The target is a MerR family DNA-binding transcriptional regulator from Turicibacter sanguinis.

Target sequence: MTDTIYKPKEFAEKLGVSVKTLQRWDNDGTLIANRTLGNRRYYTYNQYLEYKGLTSSINTKKVVMYVRVENKKHDTILSEQINFIYNYANAKGLIIDKVIKEYGLGSDFNRKEWNQLIEDVIQQKVGTIIIPHKNVFINSNFEWFENLITNLNANIIVLNNELLAPKR

Starting minibinder: SKYEEEEKRLEKMMNEIYEDFLEALAKYRELLKREREGPSEEVEKEIKKIIKELLEIIKELEELFEKLEEVQEKKRKSQ

The predicted pose of the binder on its target:
């Protein structure tokens, strides 16, 4: 069961990354490739499971911030949202892996970055979402989406800063 | 009012689709457990399929939330 091996292209396809990403990870120590006698890289099924294990634990999943304002006229508020979340994260010893910025209405469920975030949660890539106010995430029915996110083994940290809440 | 009745109908639909979500999620969790037991092309195909099903269910919920917000706004304006 653990004897299955993969060539770099096969393993990259299985992880959903590029071969260049695998080479970078081998070189920087993130995921070290095994070598044949001919010095060719190969990977094992156990390494695939270890990668999935690292991305499936809430403590090892990505911590992201999601910030949103209606449009670019409100960029100052967006920057304040980002700074507020960084101050919170620094105080709590949290490292933010990704800053997700979006322009659009809280009632627009076709928002590109919001939809990509939901997909990343389903795929267990994101474990913690930090938002400055619930209206940043969605204008209404936040509790329904919070429950959905929790069932997908992630959580939302809401900082409840009314001064940074988008109007729409 | 007609807006209150529509609101209740949409909330009932949301609850029904949420149950579909929980059922699909249970299947997804079982497939992830089977994946840990070893490589299987069948399990990999099923996982891809269930992720698509989860995304579709979530999209249905998103559409209902949009409709619900529209009804709630009309309700506020009619008051």
């Amino acid at each position: 069961m653990t004897d299955t091996i993969y060539k770099p292209k096969e393993f990259a396809e299985k992880l959903g990354v590029s071969v260049k990403t695998l080479q970078r990870w081998d070189n920087d120590g993130t995921l070290i490739a095994n070598r044949t006698l001919g010095n060719r890289r190969y990977y094992t099924y156990n390494q695939y499971l270890e990668y999935k294990g690292l991305t499936s634990s809430i403590n090892t999943k990505k911590v992201v911030m999601y910030v949103r304002v209606e449009n670019k006229k409100h960029d100052t508020i967006l920057s304040e949202q980002i700074n507020f979340i960084y101050n919170y994260a620094n105080a709590k010893g949290l490292i933010i892996d990704k800053v997700i910025k979006e322009y659009g209405l809280g009632s627009d469920f076709n928002r590109k970055e919001w939809n990509q975030l939901i997909e990343d949660v389903i795929q267990q890539k994101v474990g913690t979402i930090i938002i400055p106010h619930k209206n940043v995430f969605i204008n209404s029915n936040f509790e329904w989406f919070e429950n959905l996110i929790t069932n997908l083994n992630a959580n939302i940290i809401v900082l409840n800063n009314e001064l940074l809440a988008p109007k729409r | 009012s007609k807006y209150e009745e529509e609101e209740k109908r949409l909330e009932k639909m949301m609850n029904e689709i949420y149950e579909d979500f929980l059922e699909a999620l249970a299947k997804y969790r079982e497939l992830l457990k089977r994946e840990r037991e070893g490589p299987s092309e069948e399990v990999e195909k099923e996982i891809k399929k269930i992720i698509k099903e989860l995304l579709e269910i979530i999209k249905e919920l998103e559409e209902l939330f949009e409709k619900l917000e529209e009804v709630q706004e009309k309700k506020r304006k009619s008051q």

All structures here, and all verdicts on whether binding rises, falls or holds, are computed rather than measured.

Q: Is the Y28M, R36E variant predicted to bind better than the starting design, our initial template?

A: No, it is predicted to be far worse. In the template, binder Y28 hydrogen-bonds to the backbone of target I122, and binder R36 grazes target L49. Methionine has no hydroxyl to make that bond, and glutamate reverses the charge at 36. Either could matter, but the variant cannot be placed reliably on the target.

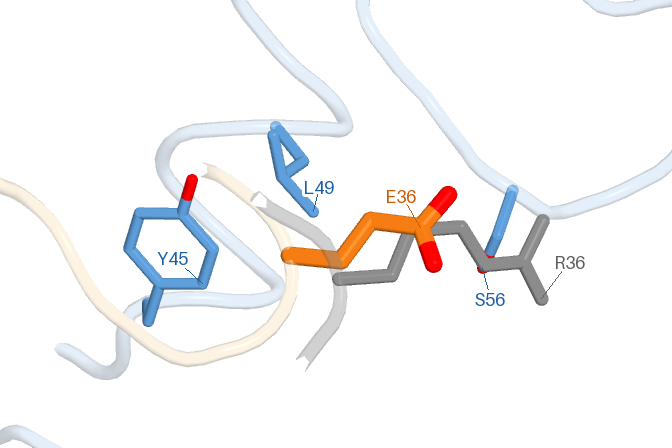
R36E is shown near target Y45, L49 and S56, with the old side chain gray, the new one orange and target residues blue. Throughout, dashed lines are the polar contacts of just the one model drawn; the text goes by what most predictions agree on, which may be fewer bonds.

Q: Is binding expected to survive L25P and E66F intact?

A: No, predicted binding weakens sharply, and no dependable pose emerges. Binder L25 normally rests against target N151, and binder E66 against target F109. Proline tends to break helices, so placing it inside the binder's first helix is a plausible cause, although E66F may contribute.

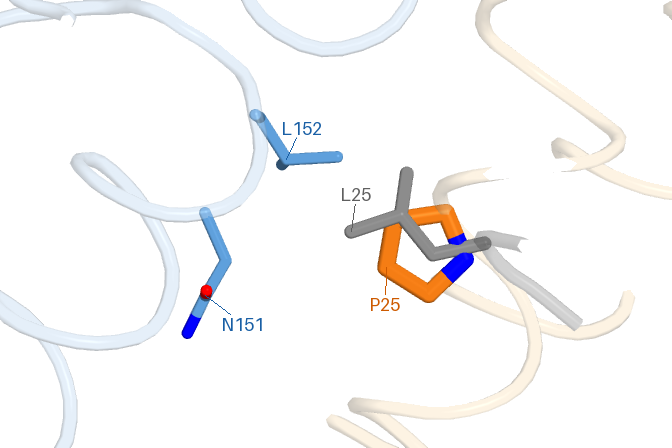
L25P is shown beside target N151 and L152.

Q: Compared with the template, does the E44R, I58L variant have improved predicted binding?

A: No, predicted binding declines. Both mutations lie in the second helix. E44R removes a salt bridge to target K14. Binder I58 touches target I118, I122 and L148, whereas leucine keeps only I118, suggesting that its different branching fits this hydrophobic patch less well. The salt bridge from binder E35 to target K52 also disappears.

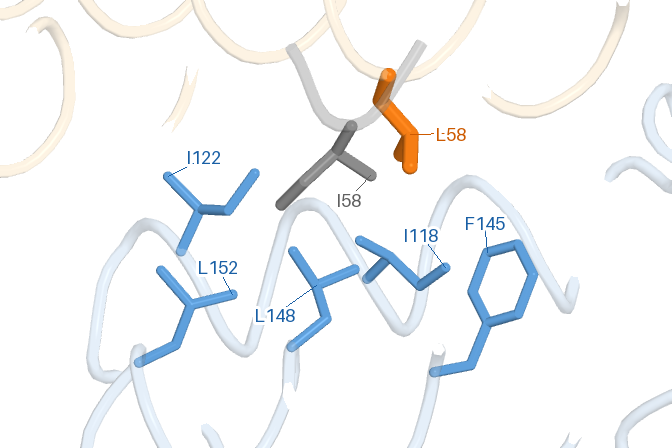
I58L is shown among target I118, I122, F145, L148 and L152.

Q: Is the L32M, E35D variant predicted to be the better binder?

A: No, it is predicted to be much worse. Binder position 32 has no stable contact before or after. Binder E35, late in the first helix, forms a salt bridge with target K52 and a backbone hydrogen bond to target Y45. Aspartate keeps neither, and the binder shifts. The charge is unchanged, so shorter reach may be part of the problem.

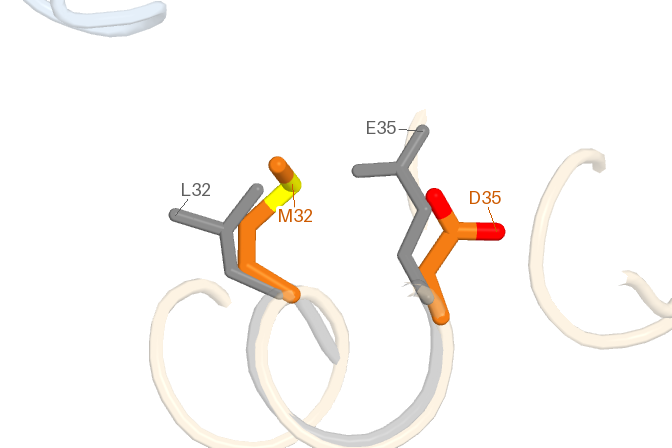
E35D and L32M are shown with the old binder overlaid on the new pose.

Q: Does modelled binding survive F21Y and L32A intact?

A: No, it is predicted to weaken. Binder F21, in the first helix, nestles against target L148, N151 and L152. Tyrosine adds a hydrogen bond to the backbone of target L148 but loses the other neighbors, perhaps a poor exchange for broad packing. Binder position 32 still makes no lasting contact, though that does not clear L32A.

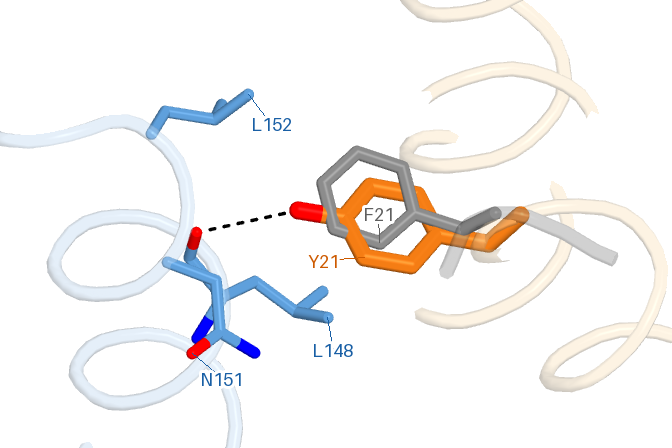
F21Y is shown with target L148, N151 and L152.

Q: Against the template, do Y28G and P39N improve predicted binding?

A: No, predicted binding falls steeply, leaving the pose uncertain. Glycine removes the side chain that bonds to the backbone of target I122. Asparagine replaces the binder's loop proline, which lies against target T4 and Y45. Both mutations add backbone flexibility, so they may loosen the binder itself.

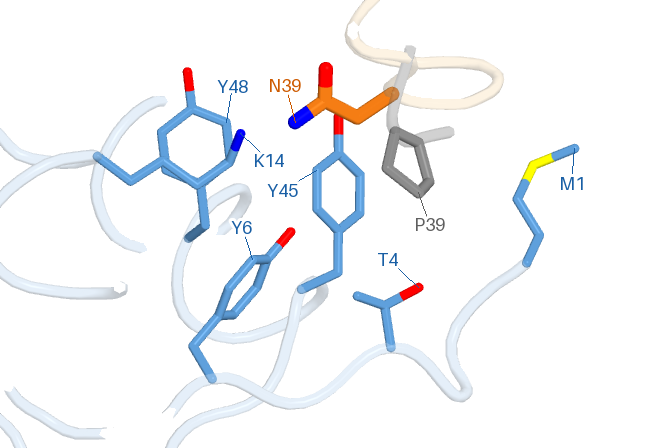
P39N is shown on the earlier design's pose, near target residues including T4, Y6, Y45 and Y48.

Q: Is the F21M, E62W variant predicted to bind better?

A: No, it is predicted to be worse. In the second helix, binder W62 keeps the glutamate's contacts with target F109, W114 and F145, reaches target I138 and hydrogen-bonds to target N139. Binder M21, however, retains only target L148. The pose moves, and binder M14 and N15 leave target W144. Gains on one helix may be outweighed by losses on the other.

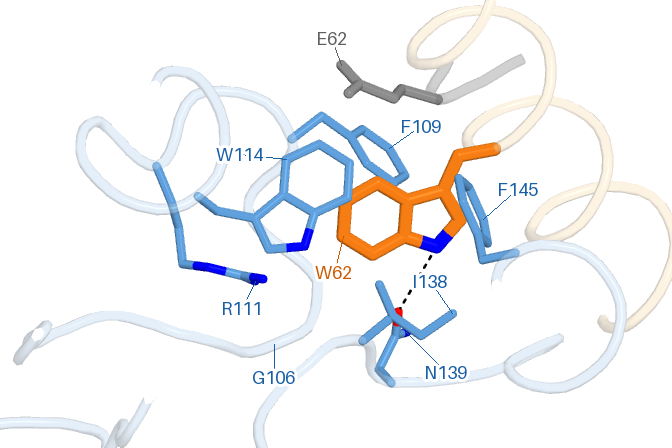
E62W is shown among target residues including F109, W114, I138, N139 and F145.

Q: Is binding expected to come through E23V and E66Q intact?

A: Yes, and predicted binding improves. Binder position 23 has no regular partner on the target in either form, and Q66 only brushes target S107 and F109, where glutamate packed against F109. Target W144 gains binder L61 but loses binder M14 and N15. These contacts do not readily explain the gain. Both mutations enter the template.

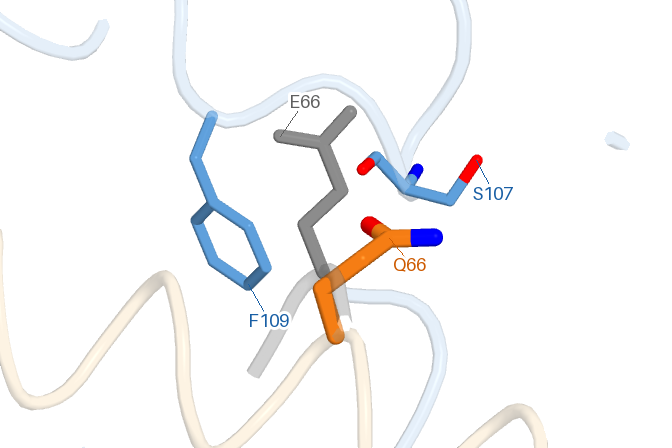
E66Q is shown beside target S107 and F109.

Q: Relative to this new template, do R29L and E69K improve predicted binding?

A: No, predicted binding drops greatly, and there is no trustworthy pose. Binder R29 donates a hydrogen bond to the backbone of target N151, which a leucine side chain cannot do. E69K reverses a charge at the fringe of target loop residues S107, N139 and S140. This variant alone cannot separate the two effects.

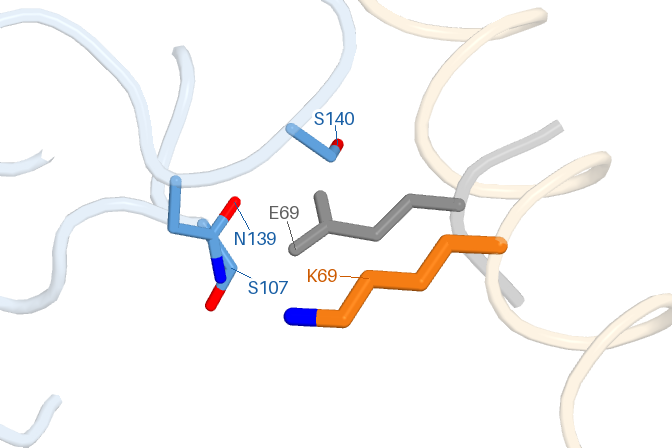
E69K is shown near target S107, N139 and S140.

Q: Is the Y18R, E35K variant predicted to be the stronger binder?

A: No, it is predicted to be weaker, and it sits differently. Binder R18 still leans on target W144 but lacks the tyrosine's hydrogen bond to target N151. Binder K35 loses the glutamate's links to target Y45, Y48 and K52. Repulsion between the two lysines may contribute.

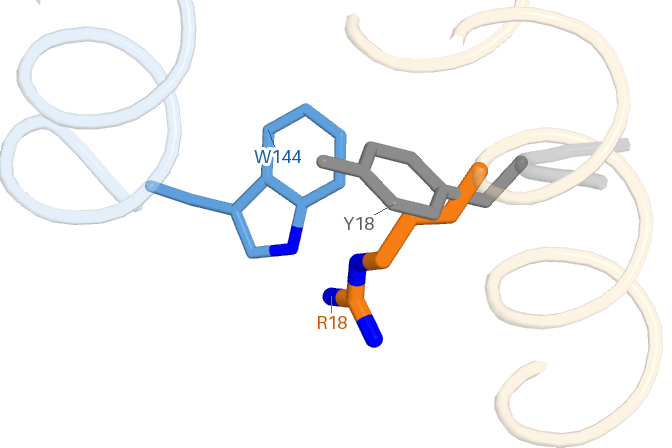
Y18R is shown beside target W144, with the old binder overlaid on the new pose.

Q: Does computed binding survive L25A and E44R intact?

A: Yes, and it is predicted to improve. The small binder A25 only skims target N151 and L152, while binder R44 trades the salt bridge with target K14 for light contact with target W25 and Y51. The binder resettles: its Y28 now packs against target Q124 and L152, and its R29 gains a hydrogen bond to target N151. Since E44R earlier appeared in a losing variant, room made by alanine is a tempting explanation, though unproven. Both mutations join the template.

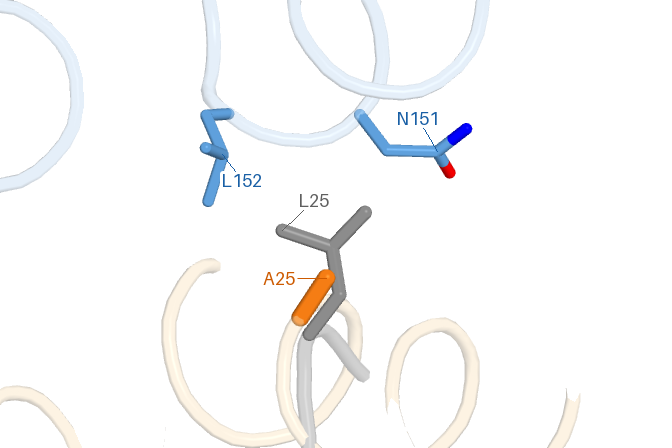
L25A is shown near target N151 and L152, with the old binder overlaid on the new pose.

Q: Compared with the updated template, does the Y18F, Y28L variant show improved predicted binding?

A: No, predicted binding declines severely. Binder F18 keeps target W144 and adds target L148. Binder L28 gives up the tyrosine's hydrogen bond and close packing, only grazing target I122 and Q124. The visible loss is at 28, but removing the hydroxyl at 18 could matter too.

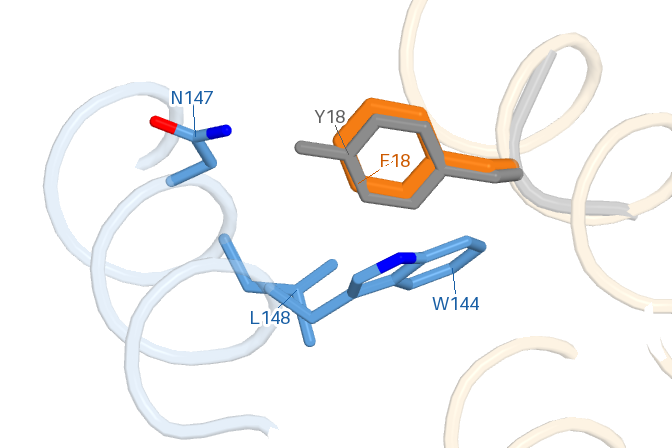
Y18F is shown with target W144, N147 and L148, with the old binder overlaid on the new pose.

Q: Is the L22F, R29K variant predicted to be the better binder?

A: No, it is predicted to be worse. Binder F22 meets target N151 more fully than leucine did. Binder K29 keeps the bond to that residue's backbone, but loses arginine's additional bond there and its contact with target N153. Binder Y28 and L54 both part from target L152, so extra bulk at 22 may disturb nearby packing.

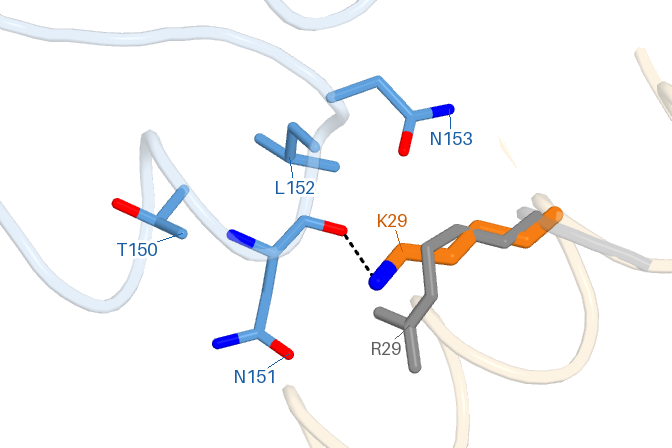
R29K is shown alongside target T150, N151, L152 and N153.

Q: Is binding expected to survive L32A and P39T intact?

A: No, predicted binding weakens greatly. In the current template, binder L32 lies against target Q124 and binder P39 against target Y51, and neither replacement holds a contact. Binder Y28 also loses its bond to the backbone of target I122. Position 32 had no steady partner at the start, a reminder that a residue's role can change with the pose.

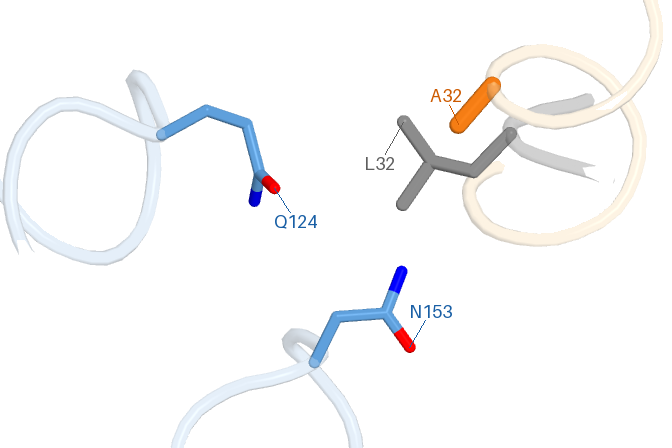
L32A is shown near target Q124 and N153.

Q: Set against the template, do I58V and E62I improve predicted binding?

A: Yes, predicted binding improves. Binder I62 keeps target F109 and W114 and adds target F145. A compact hydrophobic side chain plausibly suits this aromatic cluster better than glutamate, whose charge is costly to bury. Binder V58 lets go of target I118 but, unlike the earlier leucine, holds target I122 and L148. Neither mutation is tested alone, and both pass into the template.

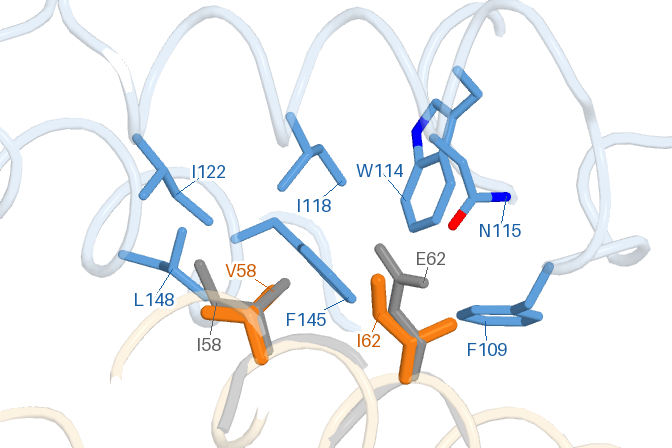
E62I and I58V are shown with target residues including F109, W114, I122, F145 and L148, with the old binder overlaid on the new pose.

Q: Is the Y28W, Q66M variant predicted to bind better?

A: No, it is predicted to be worse. In this template, binder Y28 and Q66 hydrogen-bond to the backbones of target I122 and F109, respectively. Both bonds vanish, although tryptophan lies against target Q124, L152 and N153 and methionine stays on target F109. Binder I62 also loses target F145, so the cost may be spread across the interface.

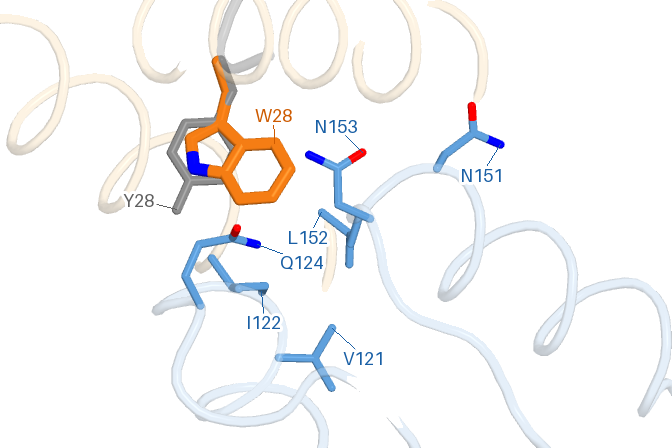
Y28W is shown near target residues including I122, Q124, L152 and N153, with the old binder overlaid on the new pose.

Q: Does modelled binding survive R29K and L68E intact?

A: Yes, it is predicted to be about the same, and the template stays as it is. Binder K29 touches target N151 and N153 without arginine's hydrogen bonds, while binder position 68 only grazes target N141 in either form. This tolerance of lysine hints that L22F was the costlier half of the earlier pair, although the template has changed since.

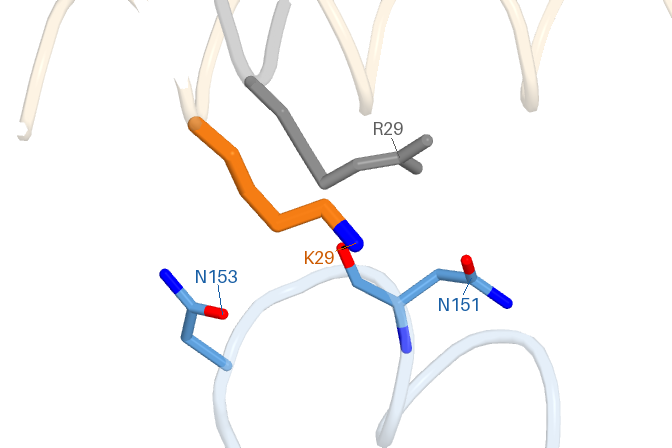
R29K is shown beside target N151 and N153.

Q: Compared with the template, does the Y28L, R29L variant have improved predicted binding?

A: No, predicted binding is on a par, so the template is kept. Binder L28 brushes target I122 and Q124, binder L29 rests on target N153, and the hydrogen bonds of both positions are gone. New contacts may compensate: binder I51 with target Q123, binder L61 with target W144, and binder E69 with target S140. Each leucine earlier belonged to a far worse variant, so those losses may reflect the partner mutations, Y18F and E69K, or less forgiving templates.

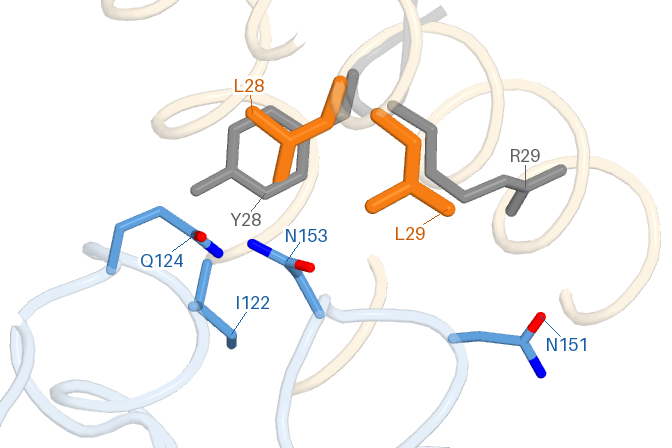
Y28L and R29L are shown with target I122, Q124, N151 and N153, with the old binder overlaid on the new pose.

The best design carries E23V, L25A, E44R, I58V, E62I and E66Q. It is predicted to bind far better than the start, and its interface is modelled with confidence.

Final sequence: SKYEEEEKRLEKMMNEIYEDFLVAAAKYRELLKREREGPSEEVRKEIKKIIKELLEIVKELIELFQKLEEVQEKKRKSQ

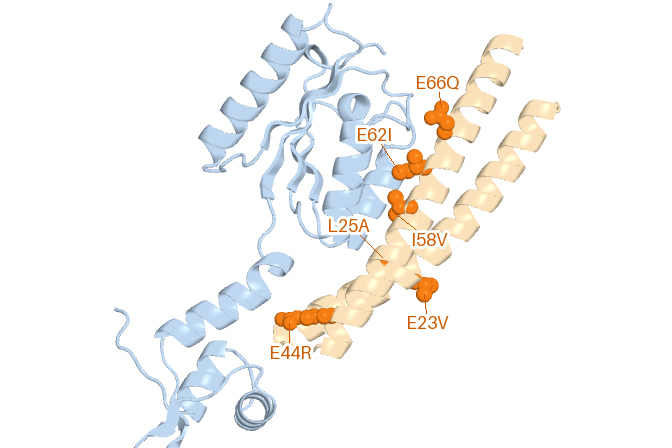
The whole final complex is shown with the target pale blue, the binder pale orange and the side chains that differ from the start as orange spheres.

The predictions favor a binder that covers the target's hydrophobic surface with closely fitting side chains, though paired mutations make each single preference an inference. On the binder's second helix, that means valine or isoleucine at 58 against target I122 and L148, and isoleucine at 62 against target F109, W114 and F145, flanked by binder L55 and F65. On the first helix, it means tyrosine at 18 beside target W144, phenylalanine at 21 against target L148 and L152, and a small alanine at 25 facing target N151.

Around this core, the predictions favor keeping binder L32 on target Q124, binder P39 on target W25 and Y51, and polar Q66 and E69 to hydrogen-bond with the target's loops. Binder Y28 and R29 bond to the target's backbone and are never bettered, although leucines at both give comparable predicted binding in the final setting. The changes to avoid are those that accompanied predicted losses: proline or glycine within the first helix, replacing binder Y18, F21, L32, E35 or P39, reversing the charge at 36 or 69, leucine at 58, and bulkier aromatics at 22, 28, 62 or 66.